A mostly apolar protein surface offers plenty of carbon to bury but few directional interactions to hold a partner in register. That is the problem at this site on carbon monoxide dehydrogenase from a Nitrospirota bacterium, where aliphatic helices adjoin strands bearing phenylalanines, with a few charges scattered among them.

The target sequence is: MPETKKIFEVNAPIEKVWGFLRDMKQVGSCVPGCEGVCIVNEKDTDWKVMVSFGPFSKTIIMRAHTTLEDPPSKGEWTATGDDLYTKGSVELKKISEHKTEVTYWSSVSANGILAKLAEPIIKLKISADAAQFAECVKRKVEGKE

We start from a three-helix minibinder of 71 residues: SSSSAAALSRLISLVEYAVSVKDPDAKELRALIAAADDLLENAFNEGELPPEYRDSVERIRDKAKEMLAAQ

Predicted structure:
């Protein structure tokens, strides 16, 4: 099962970083391809993600479910689409009053015939997405947007 | 290098599409085959991508050809 882990620092108090990460519409602005997030209830959100390929585009609907929330330091979730299952976690560690370490982890399971053949390359894609996410979170929380 | 970065971007686009497509139609299968062939000819054969990913791209192309022939 392809997975990635990204560790990065945010120059902000842990409560500020946590507050950003629990705001799903703000988090959605840092997810590559995300066109919108709809709050379904306190633990469930629907995510609309567009994937483009030449003249083709596909919109994927992913339903995310919060499986653990331990403020201000840990969150876990799953997300399910047609042939995609993802899960992930975020863990925050206070380094100082104005510096927080974020450990982001995610994994993807794809159940399509072509998707299984792409498995050796999927890690490249999810690692690139995690790097973009981390950079965006850092920028937005630190107020540099 | 910027040449390798462009090739990597094309590889990731192929993967995103291969992972996202449910029950691809003939047009989608032909697009996958063309993109895979382009990567093999114009990126892997030119040494612009790590060779360990070549097998996966070849298998995606070959499977897409099988699926197209079965339609």
């Amino acid at each position: 099962m392809p997975e990635t882990k990204k560790i990065f620092e945010v120059n902000a108090p842990i409560e500020k970083v946590w507050g950003f990460l629990r705001d799903m519409k703000q988090v959605g602005s840092c997810v590559p391809g995300c066109e919108g997030v709809c709050i379904v209830n306190e633990k469930d959100t629907d995510w609309k993600v567009m994937v483009s390929f030449g003249p083709f585009s596909k919109t994927i609907i992913m339903r995310a479910h919060t499986t653990l929330e331990d403020p201000p330091s840990k969150g876990e979730w799953t997300a399910t689409g047609d042939d995609l299952y993802t899960k992930g976690s975020v863990e925050l560690k206070k380094i100082s009053e104005h510096k927080t370490e974020v450990t982001y982890w995610s994994s993807v399971s794809a159940n399509g015939i072509l998707a299984k053949l792409a498995e050796p390359i999927i890690k490249l894609k999810i690692s690139a997405d995690a790097a973009q996410f981390a950079e965006c979170v850092k920028r937005k929380v630190e107020g540099k947007e | 290098s910027s040449s390798s970065a462009a090739a990597l971007s094309r590889l990731i686009s192929l993967v995103e599409y291969a992972v996202s497509v449910k029950d691809p139609d003939a047009k989608e299968l032909r697009a996958l085959i063309a993109a895979a062939d382009d990567l093999l000819e114009n990126a892997f054969n030119e040494g612009e991508l790590p060779p360990e990913y070549r097998d996966s791209v070849e298998r995606i192309r070959d499977k897409a050809k099988e699926m197209l022939a079965a339609q």

All structures and binding outcomes here are computed predictions, not measurements. Each variant is built on the current lead, initially the starting design, and residues belong to the binder unless assigned to the target.

The first variant combines I12L and I60Y. I12, in helix 1, rests on target K125, and I60, in helix 3, on target L117 and A118. With these mutations, the predicted association deteriorates. L12 adds target L124, but Y60 trades its partners for target L114, and S56 loses its hydrogen bond to the backbone of target L117. The bulky ring may push helix 3 out of register.

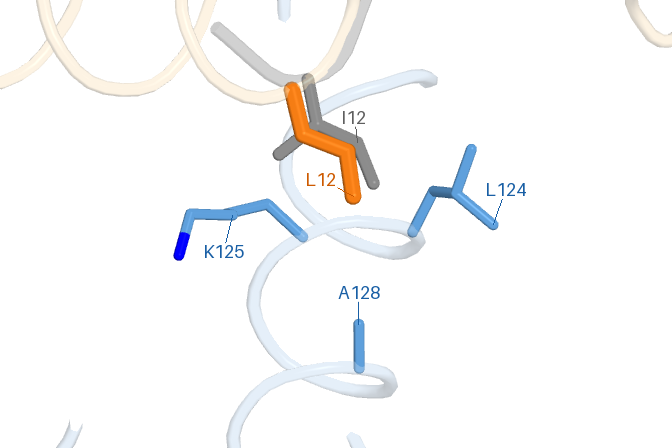
I12L beside target L124, K125 and A128, with the old side chain gray, the new one orange and target residues blue. Each close-up shows one of several predicted models, with close polar atoms joined by dashes; the discussion ignores those that don't recur across predictions.

Y53Q and S56N both alter helix 3. Y53 covers target P120, I121 and L124, while S56 touches the first two and makes that backbone hydrogen bond. This variant is predicted to bind more weakly than the current lead. Q53 keeps only target I121, N56 retains the packing without the bond, and R59 leaves target L117. Both lost coverage and lost anchoring could contribute.

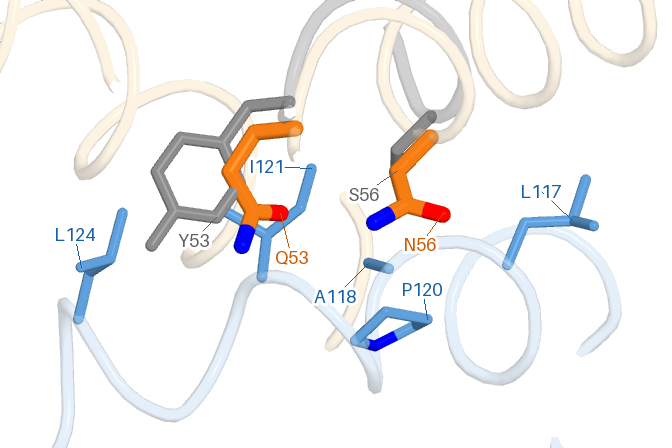
Y53Q and S56N with target L117, A118, P120, I121 and L124.

S20G changes a helix 1 residue touching target I60, and K22M a loop residue touching target D83. Together they yield a far looser binder in the prediction, with no reliable placement on the target. There are no contacts to interpret, though glycine might fray the helix end and methionine removes a charge near an aspartate.

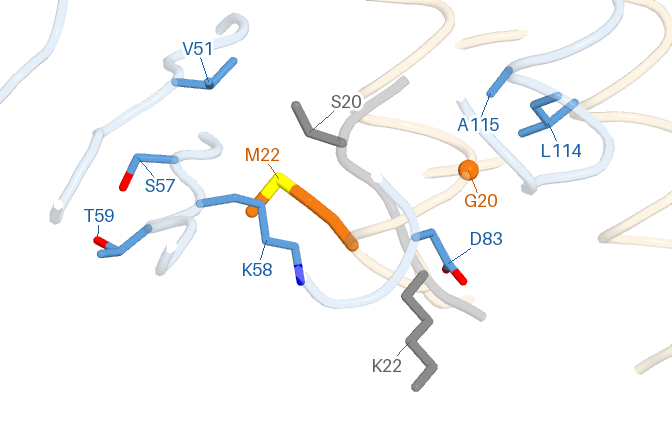
S20G and K22M laid onto the earlier design's pose, near target V51, K58, D83 and A115.

Next come E28R, in helix 2 against target F56, and I60V, against target L117 and A118. The modelled grip neither tightens nor loosens. Both new side chains keep those partners, and S20 gains a backbone hydrogen bond to target K58. Valine, branched and apolar like isoleucine, appears to be an adequate substitute, but neither mutation is kept.

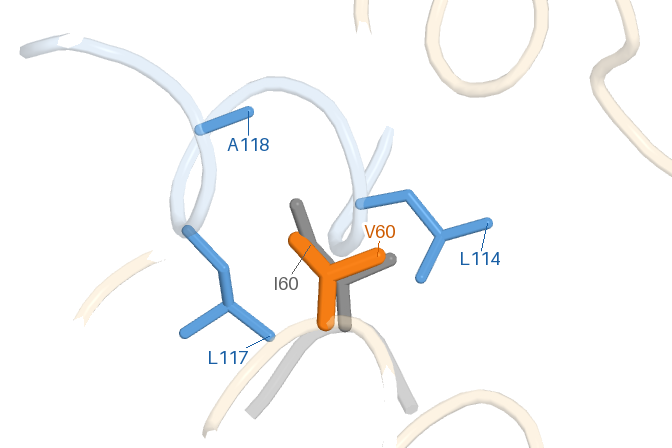
I60V beside target L114, L117 and A118.

L11Y, K22D and A31E change helix 1, the loop and helix 2, where the original residues meet target I121, D83 and F56, respectively. The combination is predicted to strongly disfavor complex formation, and no dependable pose emerges. Crowding by tyrosine, repulsion between aspartates and a carboxylate against an aromatic ring are all plausible causes.

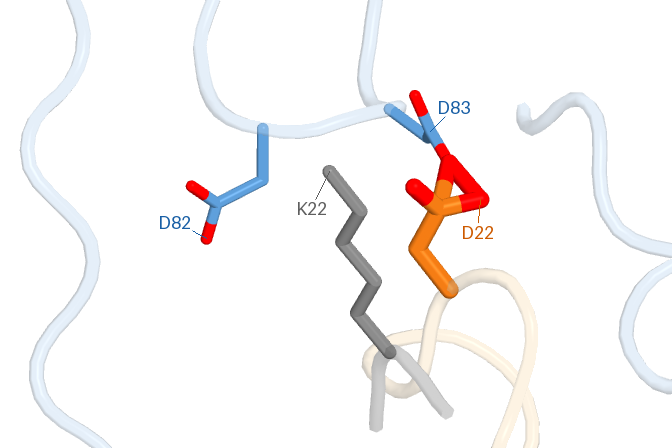
K22D near target D82 and D83.

Within helix 1, L11V shortens the side chain on target I121, and Y17R replaces the ring on target F53 and F56. Honestly, the prediction looks like a step backward. V11 keeps its partner, and A18 and L32 reach target L114, but R17 holds only target F53, and E28 slips off target F56. Less apolar bulk at either position may give poorer packing.

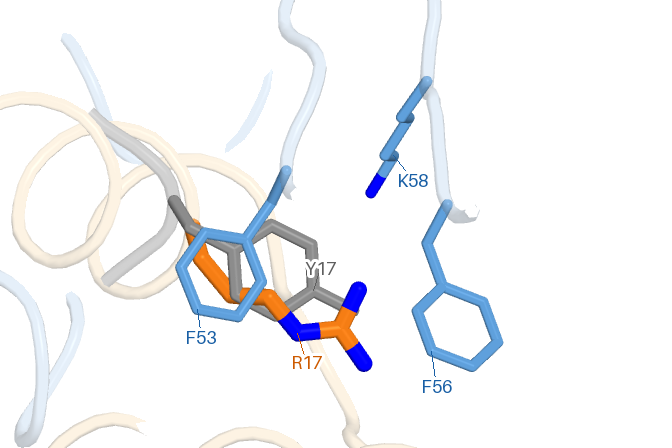
Y17R with target F53, F56 and K58.

E28V alters a contact with target F56, and Y53W enlarges the ring over target P120, I121 and L124. With this pair, the computed association deteriorates. V28 stays in contact, while W53 loses target P120. Y17 gains target S57 and S20 a backbone hydrogen bond to target K58, apparently without compensating. Tryptophan may fit this helical surface less neatly than tyrosine.

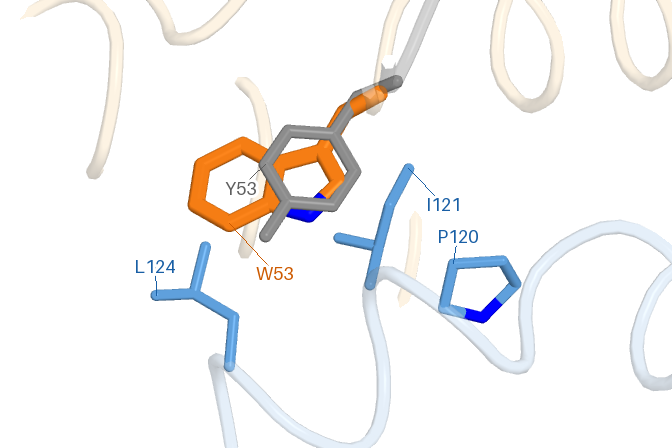
Y53W against target P120, I121 and L124.

S20D and E28Q replace residues lying on target I60 and F56, respectively. Predicted binding is weaker than for the current lead. D20 moves to target V51 and makes a backbone hydrogen bond to target K58, while Q28 has no persistent partner. E16 also loses target V51, and S56 target P120, so the cost may be spread over several packing losses.

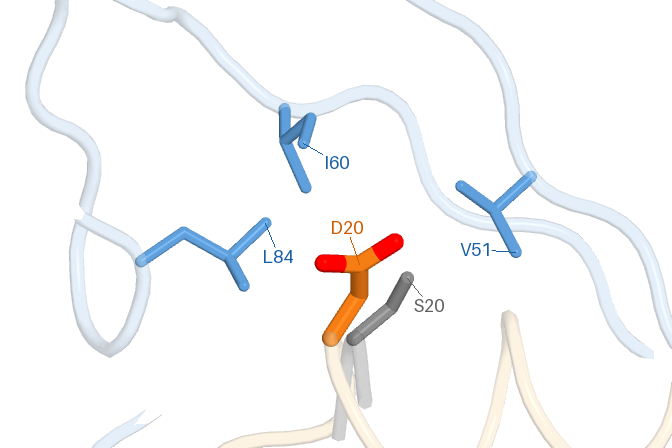
S20D among target V51, I60 and L84.

I12L returns, now with Y17F. The isoleucine touches target K125, and the tyrosine target F53 and F56. The pair yields a tighter predicted binder and becomes the current lead. L12 spans target L124 and K125, while F17 contacts only target F53. Leucine's wider reach and the removal of a hydroxyl that is costly to bury could each help, but their effects are not separated.

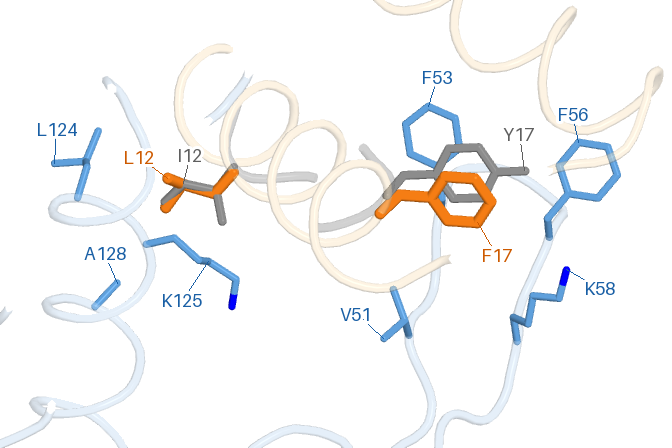
I12L and Y17F with target F53, F56, L124 and K125.

L12V, E16K and V21A come together. L12 lies on target L124 and K125, and loop residue V21 on target K58. E16 touches target V51 and forms a salt bridge with target K125, although it sits near the like-charged target D129. The modelled grip loosens. V12 keeps its partners, K16 retains only packing against target K125, and A21 makes just glancing contacts. F17 gains target K58, but Y53 loses target L124. Facing lysines and thinner packing are both reasonable suspects.

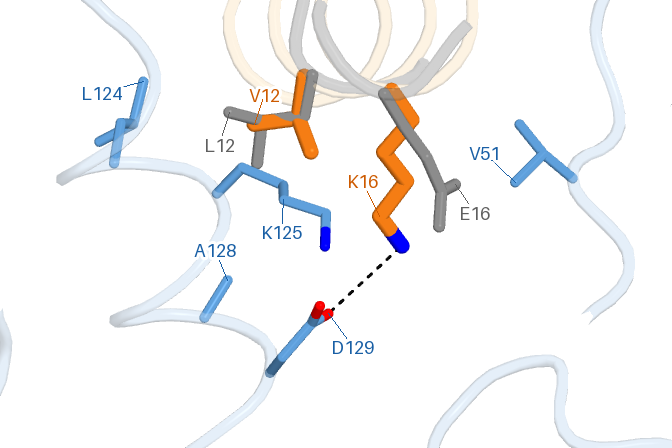
L12V and E16K near target V51, L124, K125 and D129.

S20I and S56L make two serines apolar. S20 now touches target V51 and I60, while S56 bonds to target L117 and touches target P120 and I121. The pair is expected to heavily disfavor complex formation. Both positions keep their packing, but the hydrogen bond disappears, and K22, Y53 and R59 lose target D82, P120 and L117, respectively. Leucine may unseat helix 3 where serine allows a close approach.

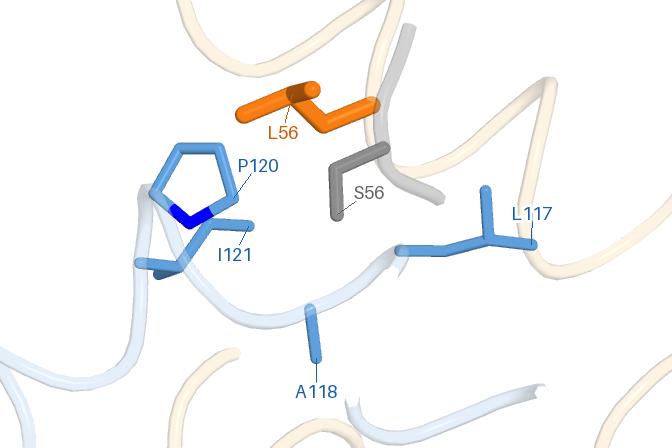
S56L beside target L117, A118, P120 and I121.

L12P changes the residue on target L124 and K125, and I60L the one on target L117 and A118. As modelled, this looks like a large step backward. P12 keeps only target K125, and both V21 and E28 lose their interactions with target K58, the latter a salt bridge. L60 adds target L114, and L11 target L124. Proline probably distorts helix 1, though I60L may share the cost.

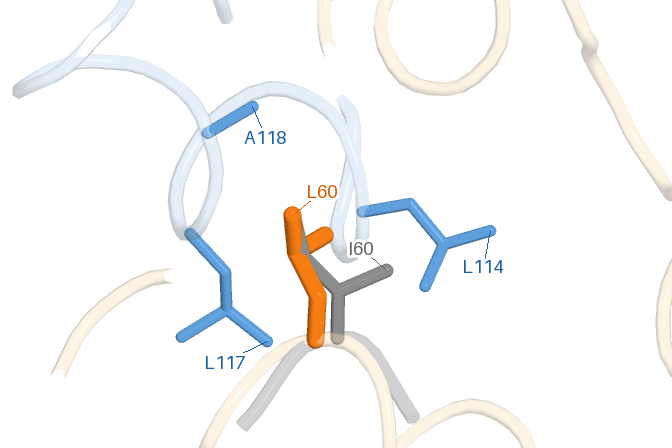
I60L against target L114, L117 and A118.

K22R replaces a lysine that now touches target D82, and I60E the isoleucine on target L117 and A118. With these, the predicted association deteriorates sharply, and the binder cannot be placed with confidence. Since arginine preserves the charge, the likelier cause is a carboxylate forced against an apolar patch.

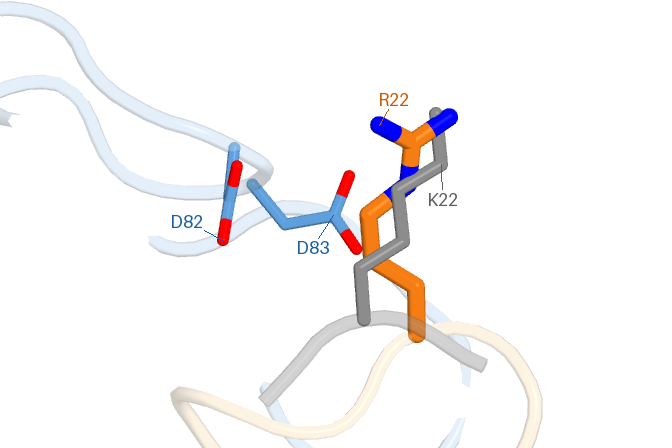
K22R near target D82 and D83.

S20E lengthens the residue on target V51 and I60, while A31G removes the methyl on target F53 and F56. This variant is computed to bind about as strongly as the current lead, which stays. E20 adds target L84 and F17 gains target F56, whereas G31 only grazes the rings and V15 loses target I122. Gains and losses may simply cancel.

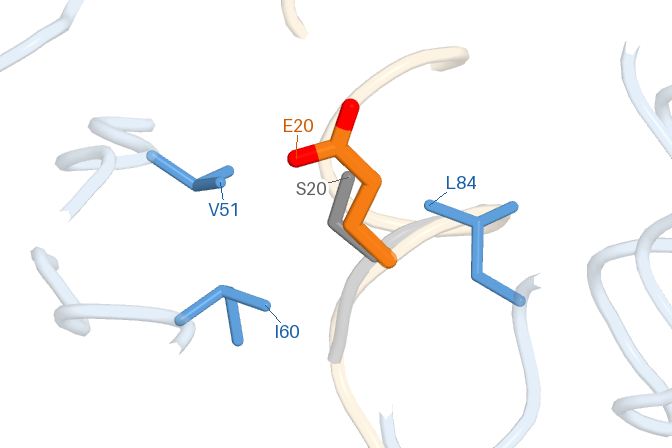
S20E among target V51, I60 and L84.

Next are F17W, D25T and A64L. F17 touches target F53, loop residue D25 has no stable partner, and A64 in helix 3 just brushes target L114. They yield a tighter predicted binder, and all three are carried forward. W17 spreads across target V51, S52, F53, F56, S57 and K58, L64 settles on target L114, and T25 remains uninvolved. The extra burial at 17 and 64 plausibly outweighs the contacts that V15, S20 and K22 lose with target I122, I60 and D82.

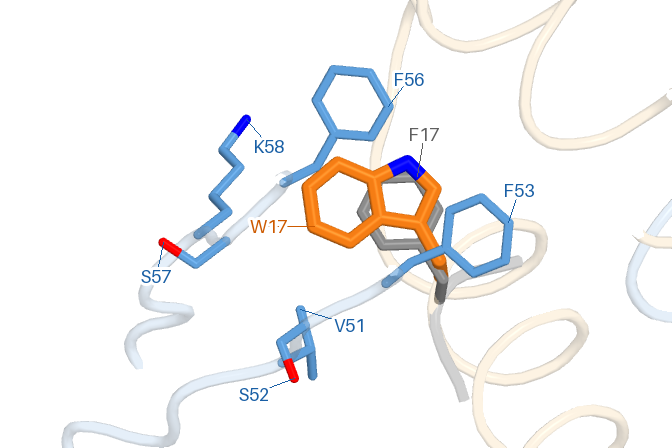
F17W with target V51, S52, F53, F56, S57 and K58.

E16F, A31D and S56E alter one residue in each helix. E16 touches target V51 and pairs with target K125, A31 meets target F56, and S56 bonds to target L117. The predicted grip loosens greatly. F16 and D31 keep their neighbors and E56 touches target P120, but the salt bridge and hydrogen bond are gone. W17 also loses target S57, and binder I60 gives up target L117 as K63 gains it. Desolvating two new carboxylates on apolar surface is probably expensive.

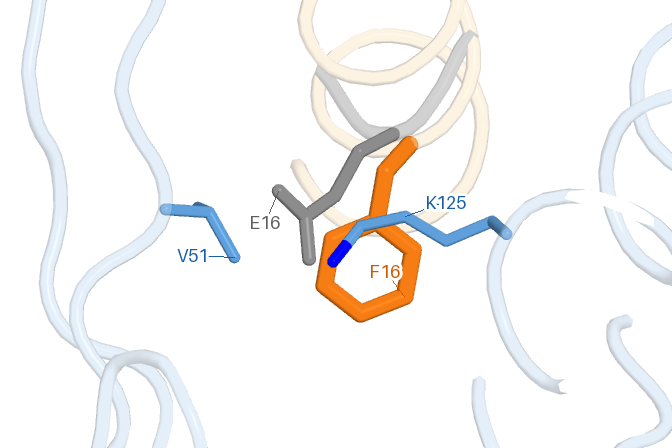
E16F beside target V51 and K125.

E16W replaces the same glutamate on target V51 and K125, and L32E a helix 2 leucine on target F53. These are predicted to disfavor complex formation severely. The binder shifts, with W16 on target V51, F53, K58 and I60, and E32 making no lasting contact. L12 moves from target L124 to target F53, which L14 loses. An oversized ring, a charge replacing leucine, or both could drive the rearrangement.

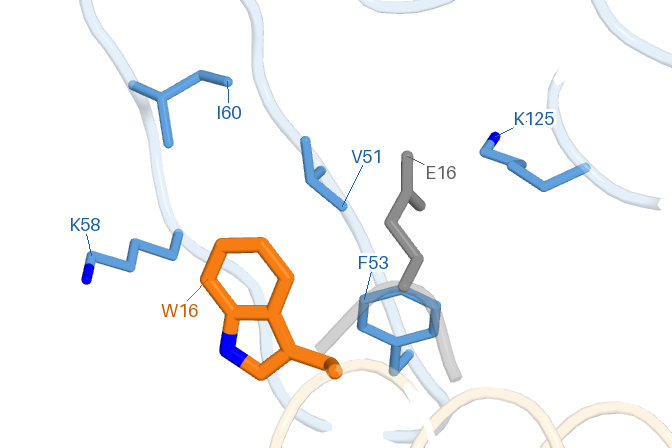
E16W with target V51, F53, K58, I60 and K125.

L12Y and L64F put rings in place of two leucines, the first on target L124 and K125, the second on target L114. In the prediction this looks like a wash, and the current lead stands. Y12 adds target A128, while F64 stays on target L114 and M67 loses it. Both positions seem to have room for an aromatic without needing one.

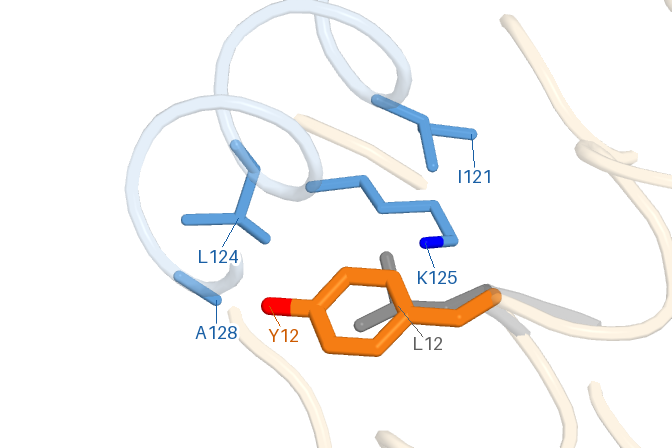
L12Y near target I121, L124, K125 and A128.

E16T shortens the residue that touches target V51 and pairs with target K125, while S20I enlarges one that now only skims target I60 and L84. With these mutations, the predicted association improves, and both are kept. T16 holds both neighbors without the salt bridge, and I20 rests against target I60. Compact branched side chains may suit the strand surface beside W17. The result also points to S56L as the liability in its earlier pairing with S20I, although the background differs.

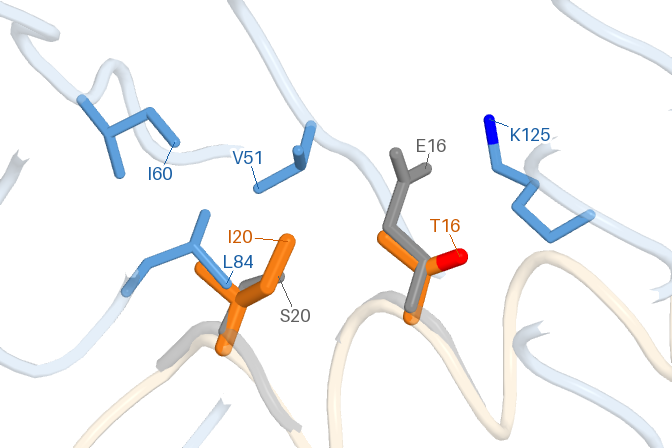
E16T and S20I with target V51, I60, L84 and K125.

This variant is the best overall, carrying I12L, E16T, Y17W, S20I, D25T and A64L. It is predicted to bind far better than the starting design, with a confidently modelled interface.

Its sequence is: SSSSAAALSRLLSLVTWAVIVKDPTAKELRALIAAADDLLENAFNEGELPPEYRDSVERIRDKLKEMLAAQ

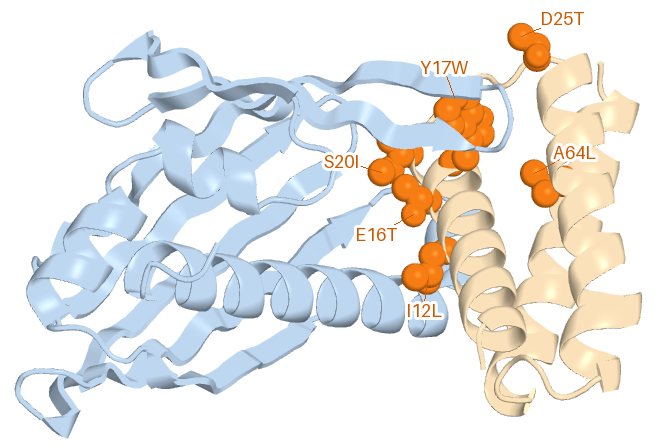
The final complex, with the target pale blue, the binder pale orange and side chains that differ from the start as orange spheres.

The predictions favor broad apolar coverage of both the target's strands and its helices. On the strands, that means tryptophan at binder position 17, with L14, A31, L32 and A35 around target F53 and F56, and T16 and I20 together over target V51 and I60. On the helices, it means aliphatic residues at 11, 12, 15 and 19, tyrosine at 53, isoleucine or valine at 60, and a sizeable apolar residue at 64 against target L114. Serine at 56 appears worth preserving, since every replacement loses the backbone hydrogen bond in a variant predicted to bind more weakly. Lysine at 22 pairs with target D83, whereas the salt bridge to target K125 is dispensable.

Because the mutations come in groups, these preferences remain inferences. They argue against proline within helix 1, lysine or a large ring at 16, tyrosine at 60, anything bulkier than serine at 56, and carboxylates at 31, 32, 56 or 60, where the binder faces the target's apolar surface.